Scientist: This site mixes exposed hydrophobic side chains with charged ones, across helices, strands and a loop. How does a binder cover the greasy parts without stranding a charge? The target is a type II toxin-antitoxin system RelE/ParE family toxin from Bacteroidota, possibly just one domain of it, and the binder is a nanobody.

The target sequence is MEQADRYFNLILDEIEYLAEYPEHGEDYSQIKKEYFRSRIKSHFIFYKINSKIEGIEVIRILHQRMDLESRIYD

The starting nanobody is QVQLQESGGGLVQPGGSLRLSCAASGSTSGIIYMGWYRQPPGKQREWVATIFSSDNIFYADSVKGRFAISRDNAKNTVYLQMNDLKPEDTAVYYCNALRGRRKSWGQGTQVTVSS

Here is the predicted structure of the unmutated complex.
């Protein structure tokens, strides 16, 4: 199994889990309004809950080493 | 419910290029990701590329540098530009999407790379 395929499958599994259980991620609203965050391996998934479709909106997927730099420039 | 329709497949020589399209219709607001899988003859379906609503893009190692996924939001369409095609790229290519909690799949488009 290719390394990229393995990382993608982990990210995909987490996103599908969060789509079903949106409130299981970390509430990130103190830092960015309406945001949630979930860590999977070396990545963060940033998302909002979209109650109109009973799902989530994925905003960013970041490698954790770069997370602080991305927030500075937002 | 999202309906997906692939197009752009065909027969091409090694080293050639094709561009696949996947048009989404129906309830398309709130799509979390769209992507491409392929099923080579006699093999299991394998992941190729995915583009998320955040514009994050992921590729399988076997296609990096040769394939490019993109999206036209006005048309609700995702494209797969396939360059430097090889015989091992021969497969039925399927589009998929996740909206809410439901995955949708297209019917597939055949790509054949043969001299």
């Amino acid at each position: 199994m290719e390394q990229a395929d393995r990382y993608f499958n982990l990210i995909l599994d987490e996103i599908e889990y969060l789509a079903e259980y949106p409130e299981h991620g970390e509430d990130y609203s103190q830092i960015k309004k309406e945001y949630f965050r979930s860590r999977i391996k070396s990545h963060f998934i940033f998302y909002k809950i979209n109650s109109k479709i009973e799902g989530i909106e994925v905003i960013r997927i970041l490698h954790q080493r770069m997370d602080l730099e991305s927030r500075i420039y937002d | 419910q999202v309906q997906l329709q692939e197009s752009g497949g065909g027969l091409v020589q090694p080293g050639g290029s094709l561009r696949l399209s996947c048009a989404a219709s129906g309830s398309t607001s709130g799509i979390i990701y769209m992507g491409w899988y392929r099923q080579p003859p006699g093999k299991q379906r394998e992941w190729v590329a995915t583009i998320f609503s955040s514009d994050n893009i992921f590729y399988a190692d076997s296609v990096k540098g040769r394939f490019a996924i993109s999206r036209d939001n006005a048309k609700n369409t995702v494209y797969l530009q396939m360059n430097d095609l090889k015989p091992e790229d021969t497969a039925v290519y399927y589009c998929n999407a996740l909206r809410g909690r439901r995955k949708s799949w297209g019917q597939g488009t055949q790509v054949t790379v043969s001299s």

Colleague: The structures and binding effects here are all computed, and however plausible, none is measured. Numbering runs sequentially along each chain, with no antibody scheme. Every substitution is in the binder and is judged against the parent sequence, meaning the best design so far.

Scientist: Does F52L/G100T/K103Y make this a weaker binder?

Colleague: Yes, it is predicted to be weaker, and it has no reliable bound arrangement. In the parent, F52 in CDR2 rests against target F8, I15 and I61, while in CDR3, G100 grazes the target and K103 forms a salt bridge with target E16. Losing the ring or the charge could hurt, but the substitutions can't be judged separately.

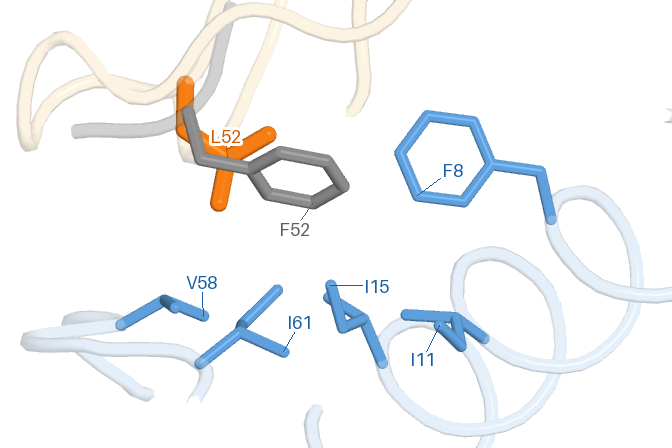
F52L near target F8, I11, I15, V58 and I61, with the old side chain gray, the new one orange and target residues blue. In every panel, a dashed line is a polar contact in that particular model; only those that persist from model to model count as bonds in the text.

Scientist: Is G100R worth synthesizing if I want tighter binding?

Colleague: Likely so, going by the prediction. Glycine only brushes target A19, I53 and G55. Arginine lies along target I53 and E54, hydrogen bonds to the I53 backbone and pairs with the E54 carboxylate, which plausibly explains the gain. Contacts shift elsewhere too: binder Y33 gives up a hydrogen bond to target E16 and meets target I15. This variant becomes the parent sequence.

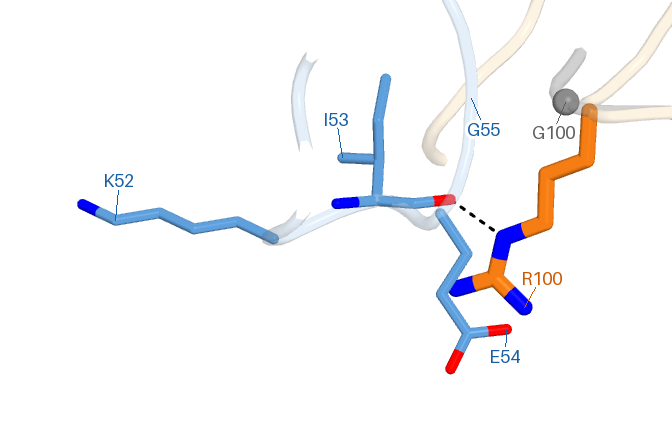
G100R beside target K52, I53, E54 and G55.

Scientist: Does K103R make the binder stickier?

Colleague: No, it is modelled as about equally sticky. Arginine keeps lysine's salt bridge to target E16, adds one to D13 and hydrogen bonds to the L12 backbone, while binder F52 loses contact with target F8. Extra contacts need not bring a net gain, and K103 stays.

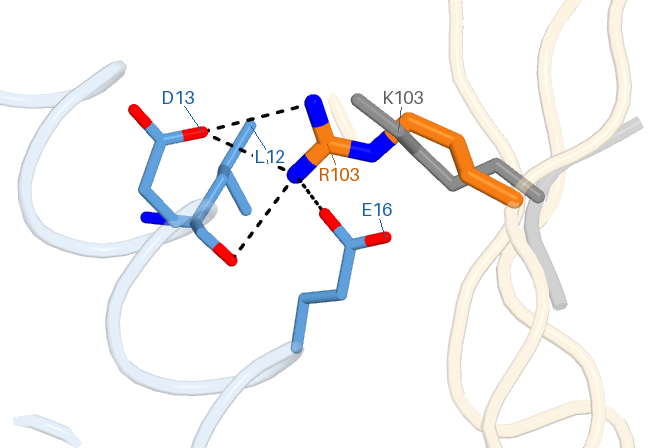
K103R with target L12, D13 and E16.

Scientist: Does binding survive R100D intact?

Colleague: No, predicted binding weakens sharply. Aspartate just skims target A19 and I53, losing arginine's backbone hydrogen bond and its salt bridge to target E54. A short acid probably both lacks the reach and is repelled by that glutamate.

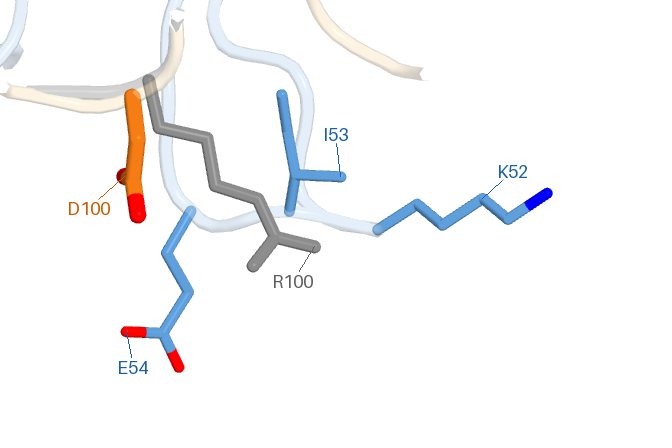
R100D near target K52, I53 and E54.

Scientist: Is binding diminished in the R101L variant?

Colleague: Yes, computed binding is diminished. Both side chains at this CDR3 position lean on target E20, and binder Y33 even regains its hydrogen bond to target E16, so the contacts don't explain it. Perhaps positive charge helps near target E20 and E54 even without a steady salt bridge.

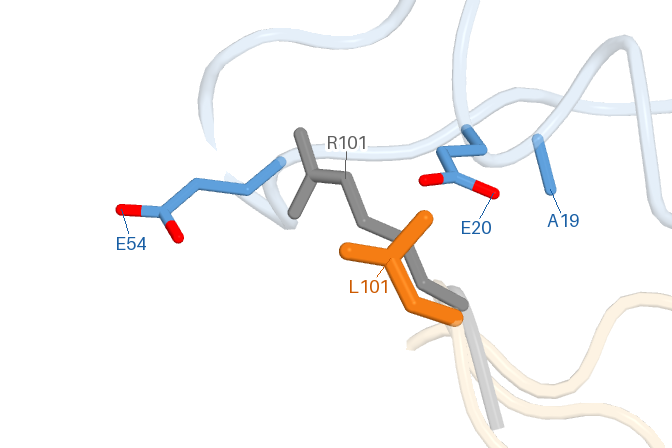
R101L with target A19, E20 and E54.

Scientist: Would swapping the parent sequence for F58H improve our hit?

Colleague: No, the prediction is a major setback, with no dependable placement on the target. F58 in CDR2 sits against target F8 and I61. Histidine is also aromatic, but smaller and more polar, which suggests that this patch values a hydrophobic surface.

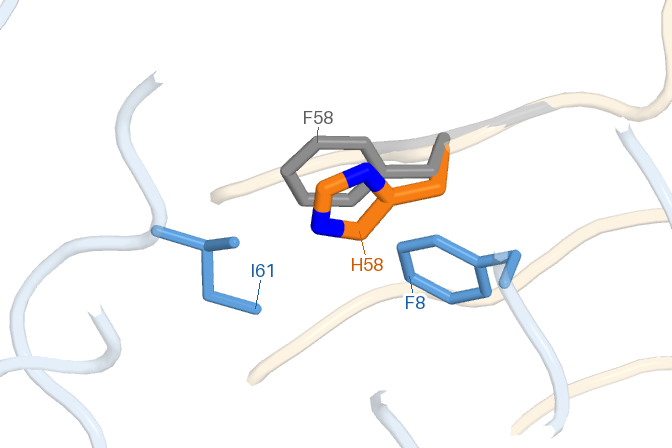
F58H overlaid on the parent's pose, beside target F8 and I61.

Scientist: Might Y33P leave us with a weaker binder?

Colleague: Yes, much weaker in the prediction, and how it would sit is uncertain. Y33 in CDR1 covers the target's helical residues L12 and I15. Proline removes that broad ring and constrains the backbone, and either could be responsible.

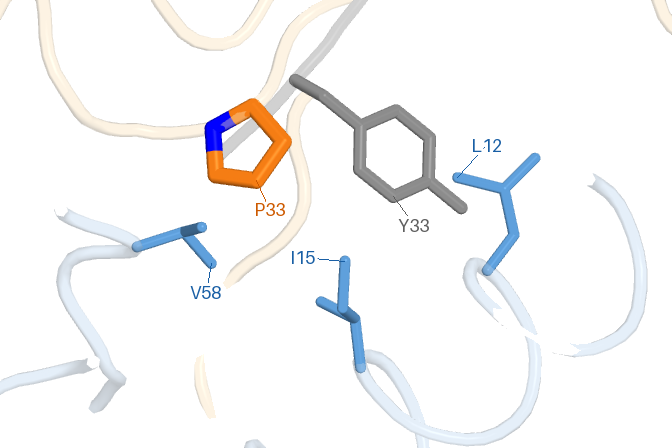
Y33P near target L12, I15 and V58.

Scientist: For tighter binding, is S54W/F58I/R100M worth making?

Colleague: No, it is expected to bind far worse. In CDR2, tryptophan trades serine's hydrogen bonds to the backbone of target V58 and I59 for contact with V58 and I61. Isoleucine keeps target F8 but loses I61. Methionine still lies along target I53 and E54, without arginine's hydrogen bond or salt bridge. Greasy contact seems a poor replacement for those polar links, though no substitution is isolated.

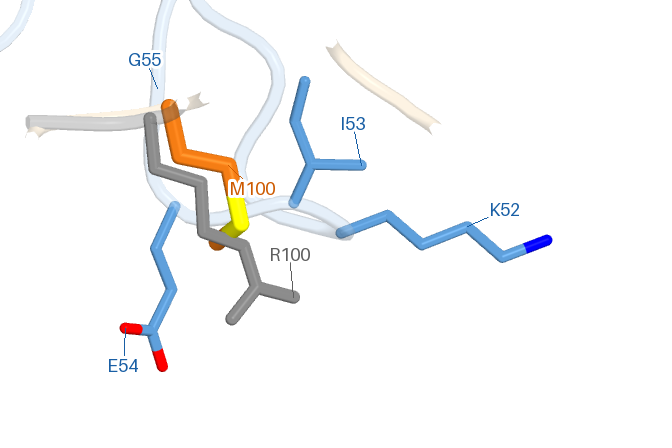
R100M beside target K52, I53, E54 and G55.

Scientist: Is the N56E variant any stickier?

Colleague: Yes, it is predicted to be stickier. Asparagine at this CDR2 position hydrogen bonds to the backbone of target I59. Glutamate instead bonds to the backbone of target I61, rests against R60 and forms a salt bridge with it. Meeting a basic residue while still gripping the strand probably accounts for the gain. The parent sequence now carries N56E and G100R.

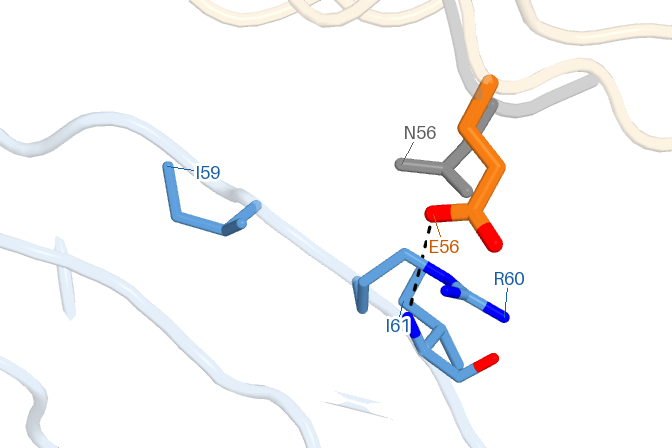
N56E with target I59, R60 and I61.

Scientist: Does binding come through R100Y intact?

Colleague: No, modelled binding falls steeply. In this parent, R100 touches target I53 and hydrogen bonds to its backbone, although the E54 salt bridge isn't evident. Tyrosine keeps the touch but loses the bond, and the positive charge goes too. Bulk alone appears insufficient here.

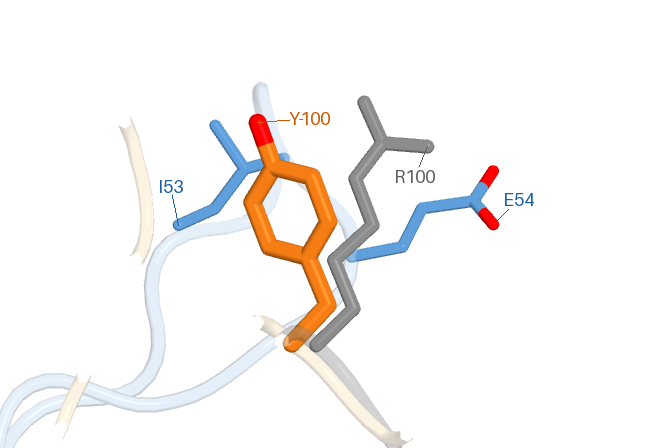
R100Y beside target I53 and E54.

Scientist: Does G30Q/F58N/R100H diminish binding?

Colleague: Yes, the prediction has it diminished. Glutamine in CDR1 settles against target I53, which glycine only grazes. Asparagine keeps target F8 but loses I61. Histidine hydrogen bonds to the backbone of target I53 and E54, though it is mostly neutral. Elsewhere, binder E56 loses its backbone hydrogen bond and binder R101 pairs with target E54. Blame can't be divided, but a polar residue at binder position 58 evidently doesn't always prevent a modelled complex.

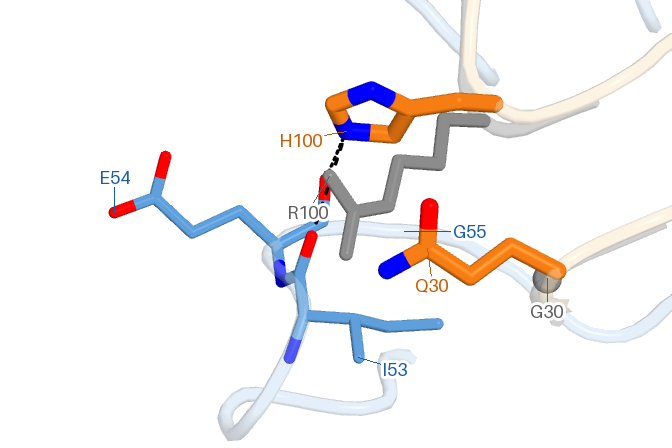
R100H and G30Q near target I53, E54 and G55.

Scientist: Would moving to Y33K/T50F/S54A be an improvement?

Colleague: No, it is a large predicted setback. Lysine keeps tyrosine's contact with target L12 but loses I15. Phenylalanine in CDR2 only skims L12, adding little over threonine, and alanine touches target I59 as serine does. Binder Y37 also loses its hydrogen bond to target N9. A charge on the hydrophobic helix face is one suspect, but the substitutions come together.

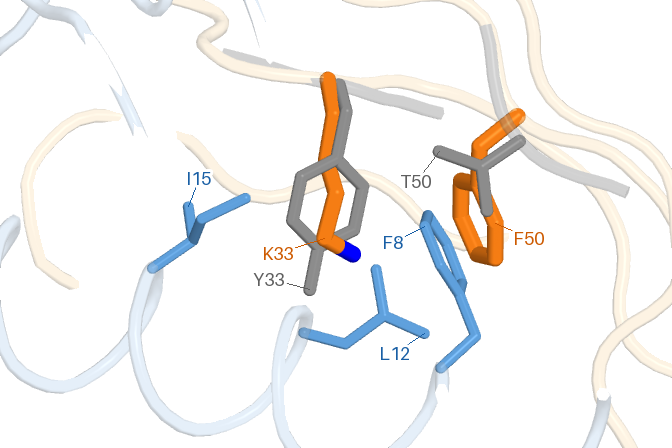
Y33K and T50F with target F8, L12 and I15.

Scientist: I wonder whether S29L/M34R/D55G weakens the binder.

Colleague: It is predicted to be stronger, in fact. Serine in CDR1 has no lasting target contact, whereas leucine reaches target I53. Binder positions 34 and 55 lack steady contacts before and after, and binder K103 rests against target E16 again. The new hydrophobic contact is an appealing explanation, but the other substitutions could act through charge or loop shape. All of them join the parent sequence.

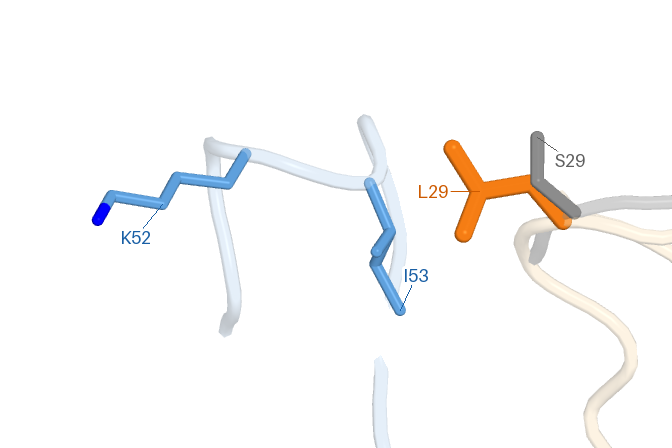
S29L beside target K52 and I53.

Scientist: Is G30W/I32F/L98H worth synthesizing for a tighter grip?

Colleague: No, it probably binds far worse, and the prediction finds no trustworthy complex. In the parent, G30 grazes target I53, I32 in CDR1 fits against target I56 and V58, and L98 in CDR3 meets target I15 and E16. The larger rings may crowd the site, or histidine may be too polar, but there is no reliable structure to decide from.

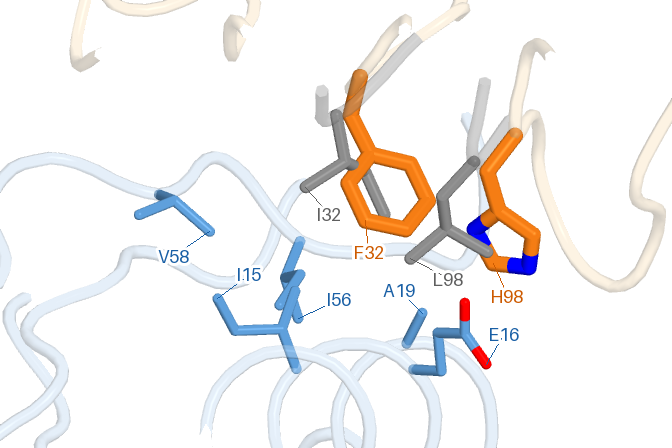
I32F and L98H near target I15, E16, A19, I56 and V58.

Scientist: Does F58E add stickiness?

Colleague: No, it is expected to be far less sticky, with no convincing bound position. It replaces the ring against target F8 and I61 with a carboxylate, which is likely costly to bury. Glutamate has target R60 as a partner from binder position 56, but here it would face hydrocarbon.

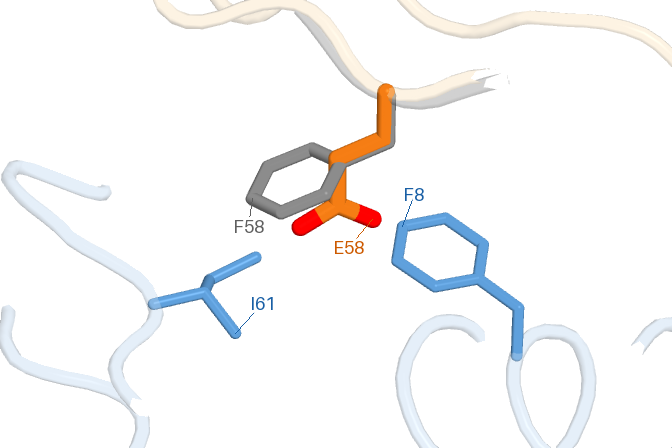
F58E overlaid on the parent's pose, near target F8 and I61.

Scientist: Is binding preserved with I32M?

Colleague: No, computed binding drops greatly. Methionine keeps target I56 but exchanges V58 for A19, while binder L29 loses target I53 and binder K103 no longer rests on target E16. Both side chains are hydrophobic, so isoleucine's compact, branched shape may be what matters.

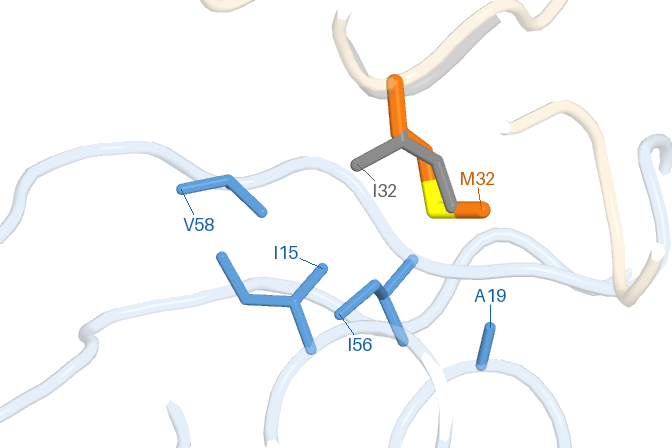
I32M with target I15, A19, I56 and V58.

Scientist: Which design is best overall?

Colleague: The one carrying S29L/M34R/D55G/N56E/G100R. It is predicted to bind far better than the start, with a confidently modelled interface.

Its sequence is QVQLQESGGGLVQPGGSLRLSCAASGSTLGIIYRGWYRQPPGKQREWVATIFSSGEIFYADSVKGRFAISRDNAKNTVYLQMNDLKPEDTAVYYCNALRRRRKSWGQGTQVTVSS

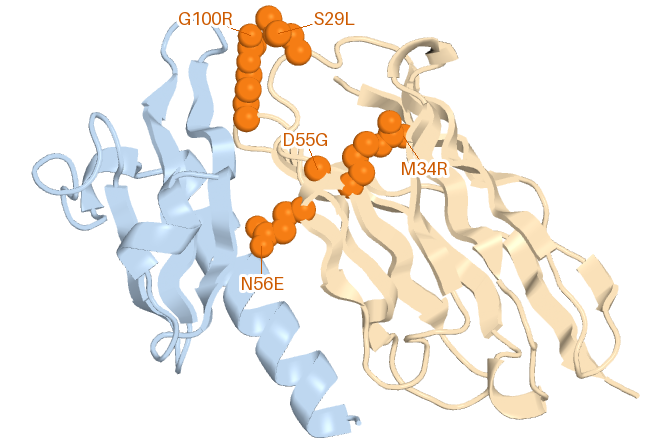
The final complex, with the target pale blue, the binder pale orange and side chains that differ from the start as orange spheres.

Scientist: So what does this target want from a binder?

Colleague: The predictions favor a well-fitted hydrophobic center with matched charges around it. Binder F58 covers target F8 and I61, Y33 covers target L12 and I15, and branched I32 meets target I56 and V58. Binder F52, L98, L29 and framework W47 extend that surface, though their separate contributions are untested.

At the edges, they favor arginine at binder position 100 for the target's I53 backbone and E54, and glutamate at 56 for target R60 and the I61 backbone. Arginine is preferred to leucine at binder position 101, near target E20, and either lysine or arginine serves at 103, opposite target E16.

They argue against polar or charged replacements for binder F58, proline at 33, methionine at 32, and an acid or a neutral ring at 100. Each side chain seems to need the right shape and charge for its own patch of the target.